# Side-chain swaps in an antibody Fv against a bacterial PIG-L family deacetylase

The target is a bacterial deacetylase of the PIG-L family, possibly a single domain of the full protein. Its site is a largely helical surface, bordered by a strand and loops.

Target sequence: MKILCVIAHPDDETLGCGGTMVRLVAEGHPVRVLLALRRSDPRGVEYWGTILQDFHRAAEVIGFEPVVSQPMVEERVADAGVRELHDVVLPHVEWADTVLTHWPGDVHQVHRTVARSVEIATRPFRRRRNVYSFEVPTSTDQAFGPAFVPHMYVVLEEEQAEVKVEAMGCYSTESAPGRTPEDLRRRMQVRGAEIGVRYAETFAVQRQFM

Starting Fv: VH: QVQLQQSGPGLVKPSGTLSLTCAVSGASIDLNNIWSWVRQSPGRGLEWIGGIVDPRSPNYSPSLKSRVTMSVDQPKNQFSLHLTSVTAADTAVYYCARDEFKGDYWGQGTLVTVSS VL: DIQLTQSPSSLSVSVGDRVTITCRASQAIYYLLAWYQQKPGKAPKLLLYAANKLQSGVPSRFSGSGSGTDFTLTISSLQPEDFATYYCQHLGALQFFGGGTKVEIK

The predicted pose of the binder on its target:
């Protein structure tokens, strides 16, 4: 099964579905993470080389294929509309059987634009694909609404949960409250407790076909 | 098959500039890999010089940062190393590499001697 | 700056021996560590990446363990082709090598 994860920013893939990707890779599924956005502000450009290298290192830890699109879309353009992002995302959606992306009700404008681009690219008139939204700590959970509601639980072994936490360590940016190693474990444990297991990651089902 | 072919002079005068080029075949230099320079002094260990993912923002070893520049020539599919103000301590075998976990590719190595 | 301290700096061993080489980082580097083998006159060869993942084509007698600051390369039963120098490398945004461990015939 070919899995595509579409993210707005480096680290979203690990925060949202890092443990799930570890499990899927271990089960022999090709997992691709698409990064199509870049920042054009002066501070963003200076920082970009480091963050992009961190993305490639997280890929090494988790085992996903990192894909930086050609061309990239400027984040300011994505703030204004979805068209350019859709055009970059579509070829990768055509490769995939299952697509993971942001919650469309996320507080962050660009996360919503990424989710919208996937929604359009996965319209079933092309090909039916399963589409799931992940949650990003301290972003998805800070929206007024509609709230993320888990529909699908991916059960994680302790090792898989720990690899997610370790992969977040690849990102050289400081951990903020809500994203520390202890916070990430706690969030996976809360989701696990909802279904009587130690660790889980959760998804909202946007499309699922049988 | 990915191949890295190095070129550049093997002898540089003190205070001069060391310049090496790595030509890549079998893959494109793009934002999907880390492209690196590494050196090894005779009888010493390996030293990372720098790496590029985004040519706009290369990453350099802190000890060499003031003297090193790396660049990409996208049309020629080549990346280059320039090290200024060289001394005898810069005498080493220089390697280019694609620094990636799924396919470790190295150039053939170039001995660069800094001597009068 | 991250410093990697390899130990021992050299080993005299026999074919069939279990060999253990350690690499200690001055601060946490999680799984961002690779192990290389180098023979004289050749470029280094990647053995393990992400601390414990075996590169394609590398024999299963090589294994890695550790995370954070303390890492180990193990050769379970040394073969004649395993006499070489071994390096650990940190693979973050800035990259650092250990000083190397020479494994030579007793």
């Amino acid at each position: 099964m070919k899995i595509l994860c579409v993210i707005a920013h480096p680290d979203d893939e690990t925060l949202g579905c890092g443990g799930t990707m570890v499990r899927l890779v271990a089960e022999g599924h090709p997992v691709r993470v698409l990064l199509a956005l870049r920042r054009s502000d002066p501070r963003g450009v200076e920082y970009w080389g480091t963050i992009l290298q961190d993305f490639h290192r997280a890929a090494e830890v988790i085992g996903f294929e990192p894909v930086v699109s050609q061309p990239m879309v400027e984040e300011r353009v994505a703030d204004a509309g979805v068209r350019e992002l859709h055009d970059v995302v579509l070829p990768h959606v055509e490769w995939a059987d299952t697509v993971l992306t942001h919650w469309p009700g996320d507080v962050h404008q660009v996360h919503r634009t990424v989710a919208r681009s996937v929604e359009i690219a996965t319209r079933p008139f092309r090909r039916r694909r399963n589409v799931y939204s992940f949650e990003v700590p301290t972003s998805t959970d800070q929206a007024f609404g509609p709230a993320f509601v888990p529909h699908m639980y991916v059960v994680l072994e302790e090792e898989q949960a720990e690899v997610k936490v370790e992969a977040m360590g690849c990102y050289s940016t400081e951990s903020a409250p809500g994203r520390t190693p202890e916070d990430l474990r706690r969030r996976m444990q809360v989701r696990g407790a909802e279904i009587g297991v130690r660790y889980a990651e959760t998804f909202a089902v946007q499309r699922q076909f049988m | 098959q990915v191949q890295l072919q190095q070129s550049g002079p093997g002898l540089v005068k003190p205070s001069g500039t060391l310049s090496l080029t790595c030509a890549v075949s079998g893959a494109s230099i793009d934002l999907n890999n880390i492209w690196s320079w590494v050196r090894q002094s005779p009888g010493r260990g390996l030293e990372w010089i720098g790496g590029i993912v985004d040519p706009r923002s290369p990453n350099y070893s802190p000890s060499l940062k003031s003297r090193v520049t790396m660049s990409v020539d996208q049309p020629k599919n080549q990346f280059s190393l320039h090290l200024t103000s060289v001394t005898a301590a810069d005498t080493a075998v220089y390697y280019c590499a694609r620094d990636e976990f799924k396919g470790d590719y190295w150039g053939q190595g170039t001995l660069v001697t800094v001597s009068s | 700056d991250i410093q990697l301290t390899q130990s021992p700096s050299s080993l005299s061993v026999s074919v069939g021996d279990r060999v253990t080489i350690t690499c200690r980082a001055s601060q946490a580097i999680y799984y961002l560590l690779a192990w290389y083998q180098q023979k004289p006159g050749k470029a280094p060869k990647l053995l393990l990446y992400a601390a414990n993942k075996l590169q394609s084509g590398v024999p299963s007698r090589f294994s890695g363990s550790g995370s954070g600051t303390d890492f180990t390369l193990t050769i379970s039963s040394l073969q004649p082709e395993d006499f070489a120098t071994y390096y650990c490398q940190h693979l973050g945004a800035l990259q650092f090598f250990g000083g190397g461990t020479k494994v030579e015939i007793k």

All structures and outcomes here are computed, and none has been tested experimentally.

HC and LC mark the antibody's heavy and light chains, each numbered sequentially; residues without either label belong to the target. The Fv starts across a helix bearing Gln53, His56, Arg57 and Glu60, with HC reaching Val68 and LC reaching Glu166. Each mutant is compared with the parent sequence, the best design up to that point.

## LC p.Leu91Arg

Predicted binding is improved by LC p.Leu91Arg in CDR-L3. Like leucine, arginine packs against Arg57 and hydrogen-bonds to it through the backbone, but it also forms a salt bridge with Glu60. That pairing probably outweighs the repulsion from Arg57. LC Ala50 gains contact with Val61, and this mutant becomes the parent sequence.

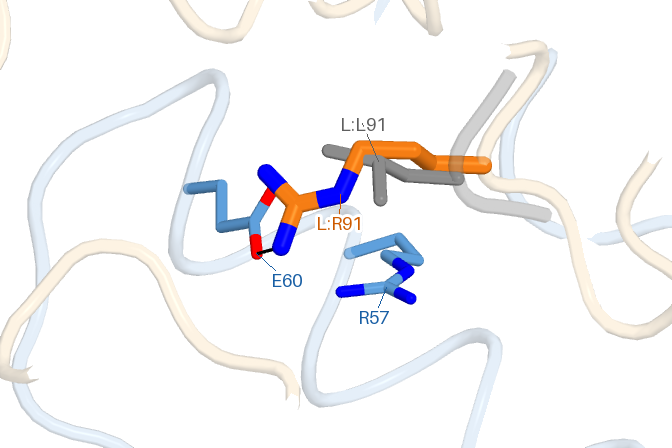
LC p.Leu91Arg beside Arg57 and Glu60, with the old side chain gray, the new one orange and target residues blue. Here and below, any dashes link polar atoms that lie close in one sampled model; some don't hold up in repeat predictions, and the text doesn't count them.

## HC p.Asn33Ser

HC p.Asn33Ser leaves predicted binding unchanged. Both small polar side chains only graze His56 from CDR-H1, suggesting that little depends on them. LC Gly92 gains a backbone hydrogen bond to Gln53, while HC Phe101 loses contact with Glu60. The swap is not kept.

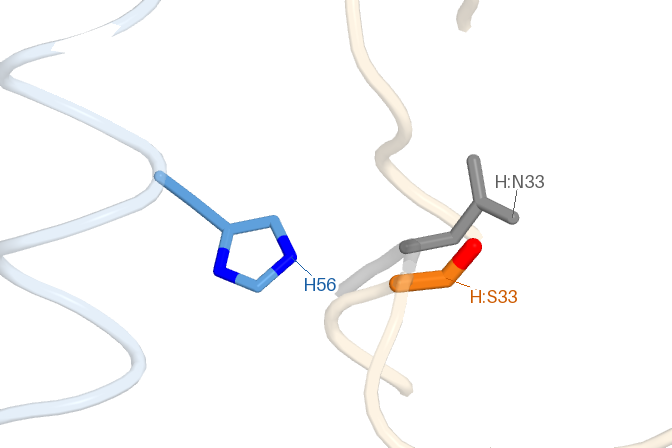
HC p.Asn33Ser near His56.

## HC p.Asp54Gln, LC p.Leu32Phe and LC p.Arg91His

With HC p.Asp54Gln, LC p.Leu32Phe and LC p.Arg91His together, predicted affinity decreases sharply. In the parent sequence, HC Asp54 brushes Trp48 and Leu52, LC Leu32 rests on Arg57 and Cys170, and LC Arg91 pairs with Glu60. The mutant has no reliable placement on the target. New rings may crowd Arg57, but no single swap can be blamed, and all are discarded.

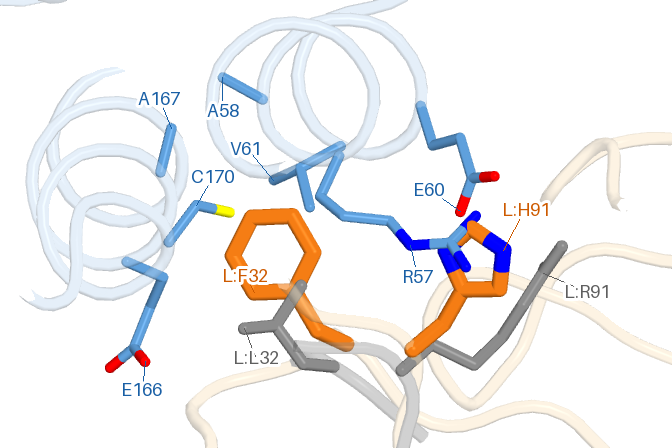
LC p.Leu32Phe and LC p.Arg91His laid onto the parent pose, near Arg57, Glu60, Glu166 and Cys170.

## LC p.Gln95His

Predicted binding is greatly reduced by LC p.Gln95His. The CDR-L3 glutamine only skims Gln53 and Arg57, yet with histidine the complex cannot be modelled with confidence. Such light contacts do not explain the loss; glutamine may instead support the loop's shape, and it stays.

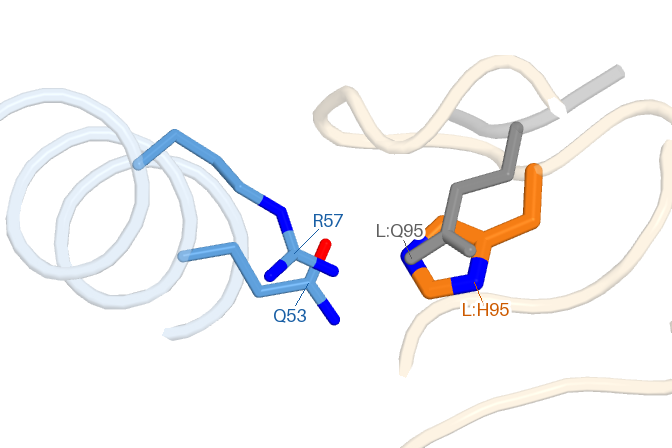
LC p.Gln95His near Gln53 and Arg57.

## LC p.Arg91Tyr

LC p.Arg91Tyr causes a large decrease in predicted affinity. Tyrosine cannot reproduce the salt bridge to Glu60, and no dependable binding mode emerges. Since uncharged leucine was accommodated here, the rigid ring is a likelier problem than lost charge alone. The swap is dropped.

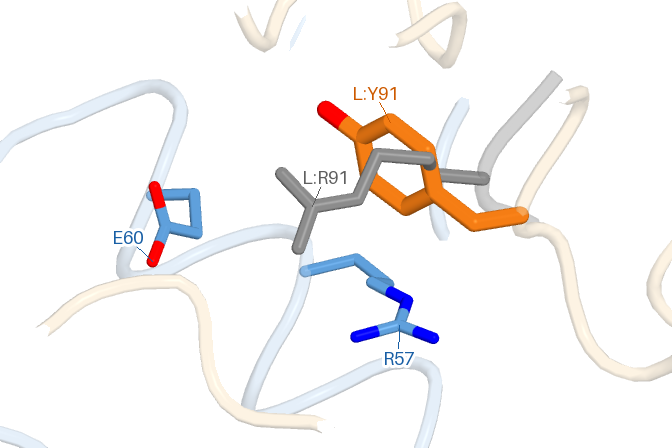
LC p.Arg91Tyr beside Arg57 and Glu60.

## HC p.Ser57Ala

Predicted binding is essentially unchanged with HC p.Ser57Ala in CDR-H2. Serine's hydrogen bond to the Val45 backbone gives way to alanine packing on Trp48, and HC Asn59 gains contact with Gly49. The exchange appears even, so the parent sequence stands.

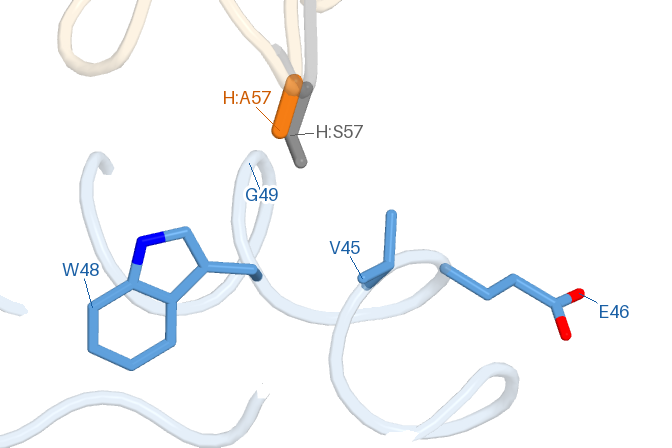
HC p.Ser57Ala near Val45, Glu46, Trp48 and Gly49.

## HC p.Leu31Arg

With HC p.Leu31Arg in CDR-H1, predicted affinity decreases. Leucine lies against Val68, Gln70 and Met72. Arginine retains Val68 and the backbone hydrogen bond to His56, but gives up the rest and brings positive charge near Arg38. LC Ala50 also loses Val61. The patch under HC Leu31 seems to prefer a nonpolar partner, and leucine remains.

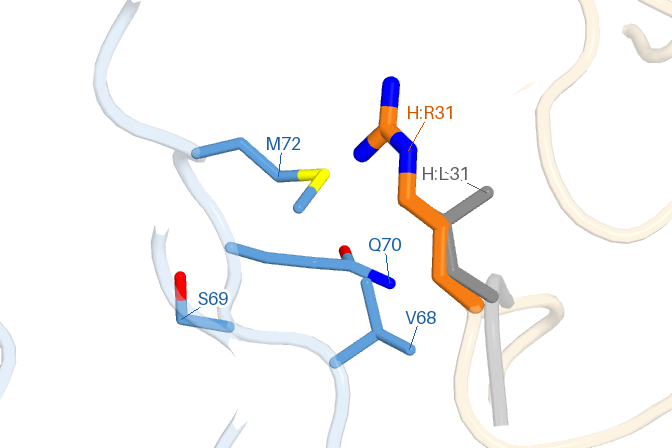
HC p.Leu31Arg beside Val68, Ser69, Gln70 and Met72.

## LC p.Arg91Glu

Predicted affinity decreases steeply with LC p.Arg91Glu, and the Fv's position becomes uncertain. Glutamate might in principle pair with Arg57, but it replaces the salt bridge to Glu60 with a potential repulsion, which plausibly dominates. The swap is set aside.

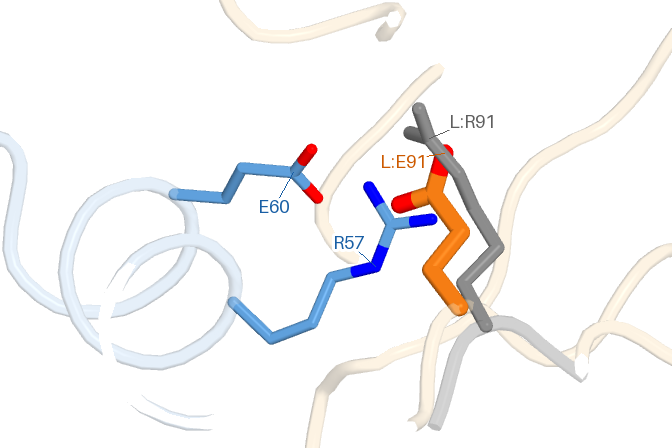
LC p.Arg91Glu laid onto the parent pose, beside Arg57 and Glu60.

## HC p.Asp104His

HC p.Asp104His improves predicted binding. Neither residue touches the target consistently from this CDR-H3 position. Elsewhere, LC Gly92 gains a backbone hydrogen bond to Gln53, while HC Val53 loses Gln53 and HC Ser57 loses its bond to Val45. These shifts do not explain the gain, though removing negative charge from a loop facing Glu60 may help. This mutant is the new parent sequence.

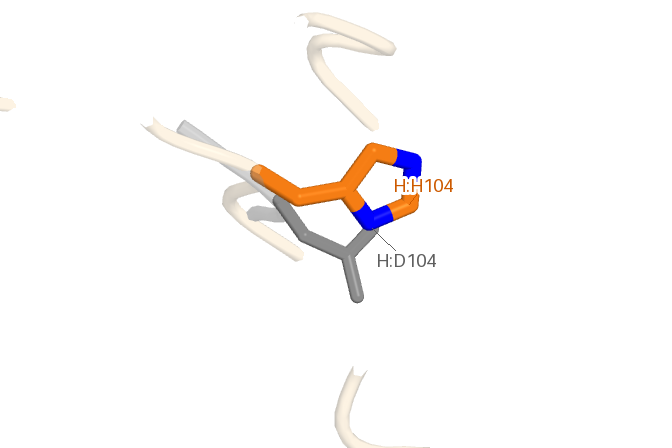
HC p.Asp104His, with no target residue close enough to be drawn.

## LC p.Ala50Val

Predicted binding is reduced with LC p.Ala50Val in CDR-L2. Alanine has only glancing contact with Glu60 and Val61, whereas valine packs against Glu60. However, LC Tyr49 and LC Lys53 lose their Glu60 contacts, and LC Tyr30 loses Glu166. Among these neighbours, the added bulk may displace more than it contributes. The parent sequence is retained.

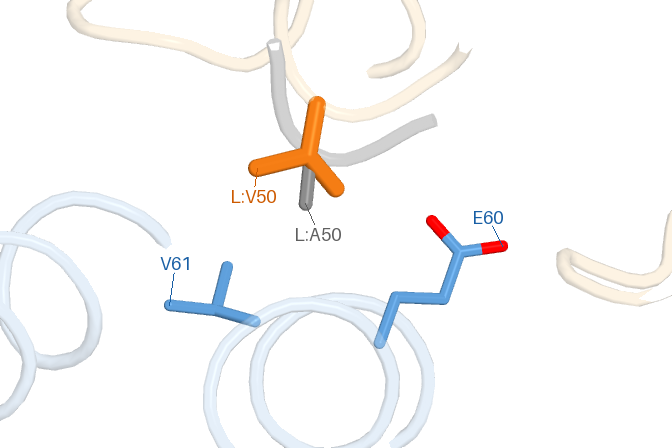
LC p.Ala50Val beside Glu60 and Val61.

## HC p.Phe101Val

HC p.Phe101Val leaves predicted affinity about the same. The CDR-H3 phenylalanine touches Ala59 and Glu60, and valine keeps only Glu60. HC Asp54 also loses a salt bridge to Arg38, and LC Tyr49 its Glu60 contact. The ring apparently contributes little in this arrangement, but the swap offers no gain and is not adopted.

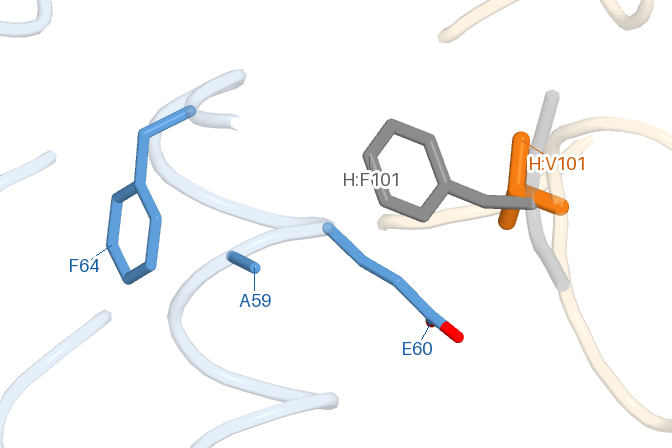
HC p.Phe101Val near Ala59, Glu60 and Phe64.

## HC p.Ser57Leu

Predicted affinity decreases with HC p.Ser57Leu. Serine now rests on Trp48, and leucine extends that contact to Gly49. Meanwhile, HC Arg56 leaves Arg38, and the hydrogen bonds from LC Lys53 to Glu60 and LC Gly92 to Gln53 disappear. Because alanine was tolerated earlier, size is the likely difficulty. Serine stays.

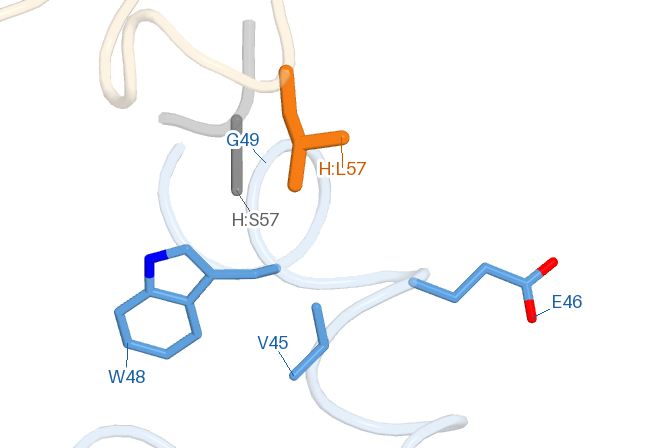
HC p.Ser57Leu near Val45, Glu46, Trp48 and Gly49.

## LC p.Tyr31Arg, LC p.Ala50Val and LC p.Arg91Leu

Combining LC p.Tyr31Arg, LC p.Ala50Val and LC p.Arg91Leu increases predicted affinity. In CDR-L1, LC Arg31 keeps tyrosine's packing on Val61 and Glu166 and replaces a backbone hydrogen bond to Glu166 with a salt bridge. LC Val50 packs against both Glu60 and Val61. LC Leu91 holds its Arg57 contacts, shedding both the Glu60 salt bridge and the like-charge pairing. HC Phe101 spreads onto Phe64, Glu65 and Pro66.

Valine alone was unfavorable, so its effect probably depends on its neighbours, and no single swap can take the credit. All three enter the parent sequence.

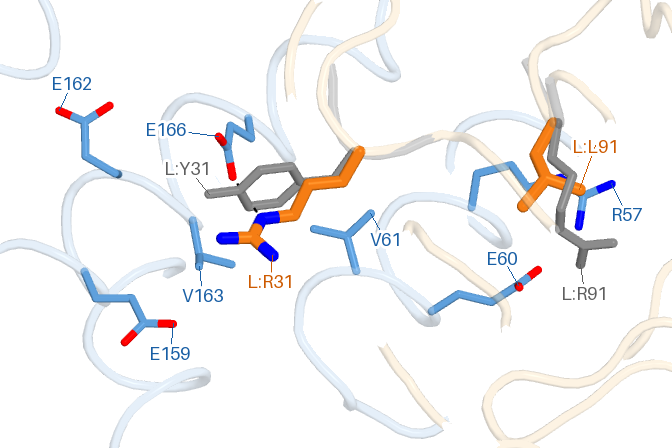
LC p.Tyr31Arg and LC p.Arg91Leu, with target residues including Arg57, Glu60, Val61 and Glu166.

## HC p.Asn59Phe

HC p.Asn59Phe greatly reduces predicted binding. The CDR-H2 asparagine hydrogen-bonds to Gln53, whereas phenylalanine can only lean on Gln53 and Gly49. HC Phe101 also loses Ala59, Phe64 and Glu65, suggesting that trading a polar anchor for bulk shifts the heavy chain. Asparagine is kept.

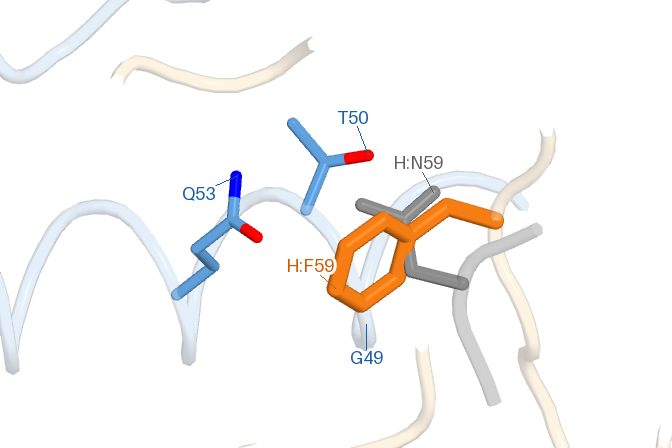
HC p.Asn59Phe beside Gly49, Thr50 and Gln53.

## HC p.Phe101Ile

Predicted affinity decreases markedly with HC p.Phe101Ile. Phenylalanine now covers Ala59, Glu60 and Gly63 through Pro66; isoleucine meets only Glu60, by packing and a backbone hydrogen bond. HC His104, which in this parent sequence hydrogen-bonds to Arg57 and Glu60, loses both. Valine was probably tolerated earlier because the ring then had less contact to lose. The swap is discarded.

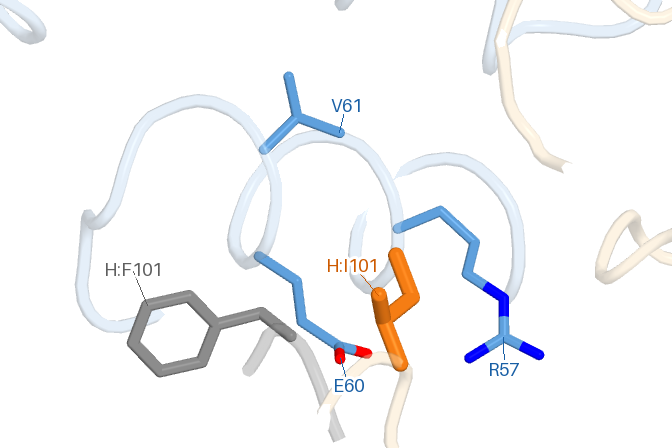
HC p.Phe101Ile near Arg57, Glu60 and Val61, with the old binder laid onto the new pose.

## HC p.Leu31Asn

With HC p.Leu31Asn, predicted binding is reduced. Asparagine still touches Val68, but lacks leucine's Gln70 contact and backbone hydrogen bond to His56. HC His104 also disengages from Arg57 and Glu60. As with arginine, a polar side chain seems a poorer match here, so leucine stays.

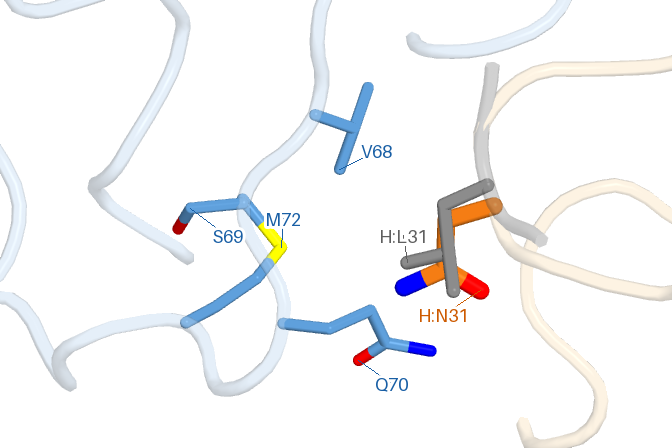
HC p.Leu31Asn beside Val68, Ser69, Gln70 and Met72.

## HC p.Gly103Arg

HC p.Gly103Arg decreases predicted affinity. Neither residue makes lasting contact with the target, but HC Phe101 loses Glu65 and HC His104 loses its hydrogen bonds to Arg57 and Glu60. Glycine may permit a CDR-H3 shape that positions both neighbours, and it is retained.

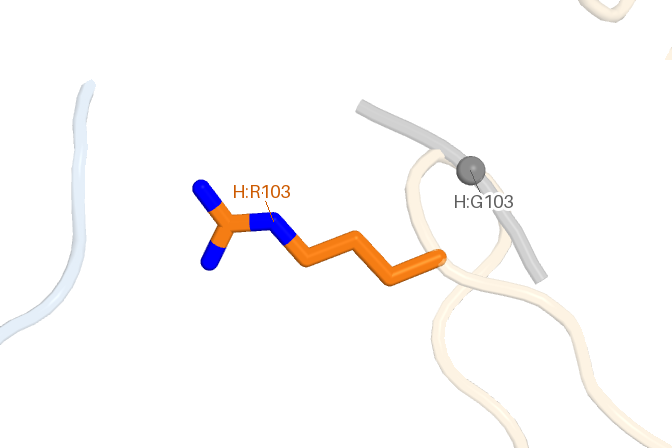
HC p.Gly103Arg, with no target residue near enough to be shown.

## The resulting Fv

The best design overall carries HC p.Asp104His, LC p.Tyr31Arg and LC p.Ala50Val, with LC Leu91 restored. Its predicted binding is greatly improved over the start, and its interface is modelled with confidence.

Final Fv: VH: QVQLQQSGPGLVKPSGTLSLTCAVSGASIDLNNIWSWVRQSPGRGLEWIGGIVDPRSPNYSPSLKSRVTMSVDQPKNQFSLHLTSVTAADTAVYYCARDEFKGHYWGQGTLVTVSS VL: DIQLTQSPSSLSVSVGDRVTITCRASQAIYRLLAWYQQKPGKAPKLLLYVANKLQSGVPSRFSGSGSGTDFTLTISSLQPEDFATYYCQHLGALQFFGGGTKVEIK

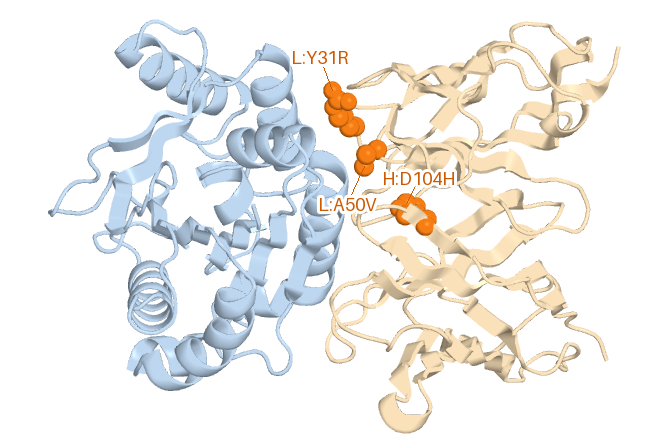
The whole final complex, with the target pale blue, the binder pale orange and side chains that differ from the start as orange spheres.

## What this target wants from a binder

The predictions favor polar partners along the central helix: HC Asn59 for Gln53, HC Asp99 for Arg57, and HC His104 for Arg57 and Glu60. Nonpolar side chains flank them, with HC Leu31 on Val68 and Gln70 and the HC Phe101 ring spanning Ala59 to Pro66. On the light chain, they favor LC Arg31 against Glu166 and LC Val50 against Glu60 and Val61, supported only as a combination with LC Leu91.

LC position 91 accepts leucine or arginine, depending on its neighbours, while tyrosine and glutamate are strongly disfavored. The predictions also argue against polar replacements for HC Leu31, bulk at HC Ser57 or HC Asn59, and shrinking HC Phe101 once its ring is broadly engaged. HC Gly103 and LC Gln95 appear worth preserving despite making little or no contact with the target.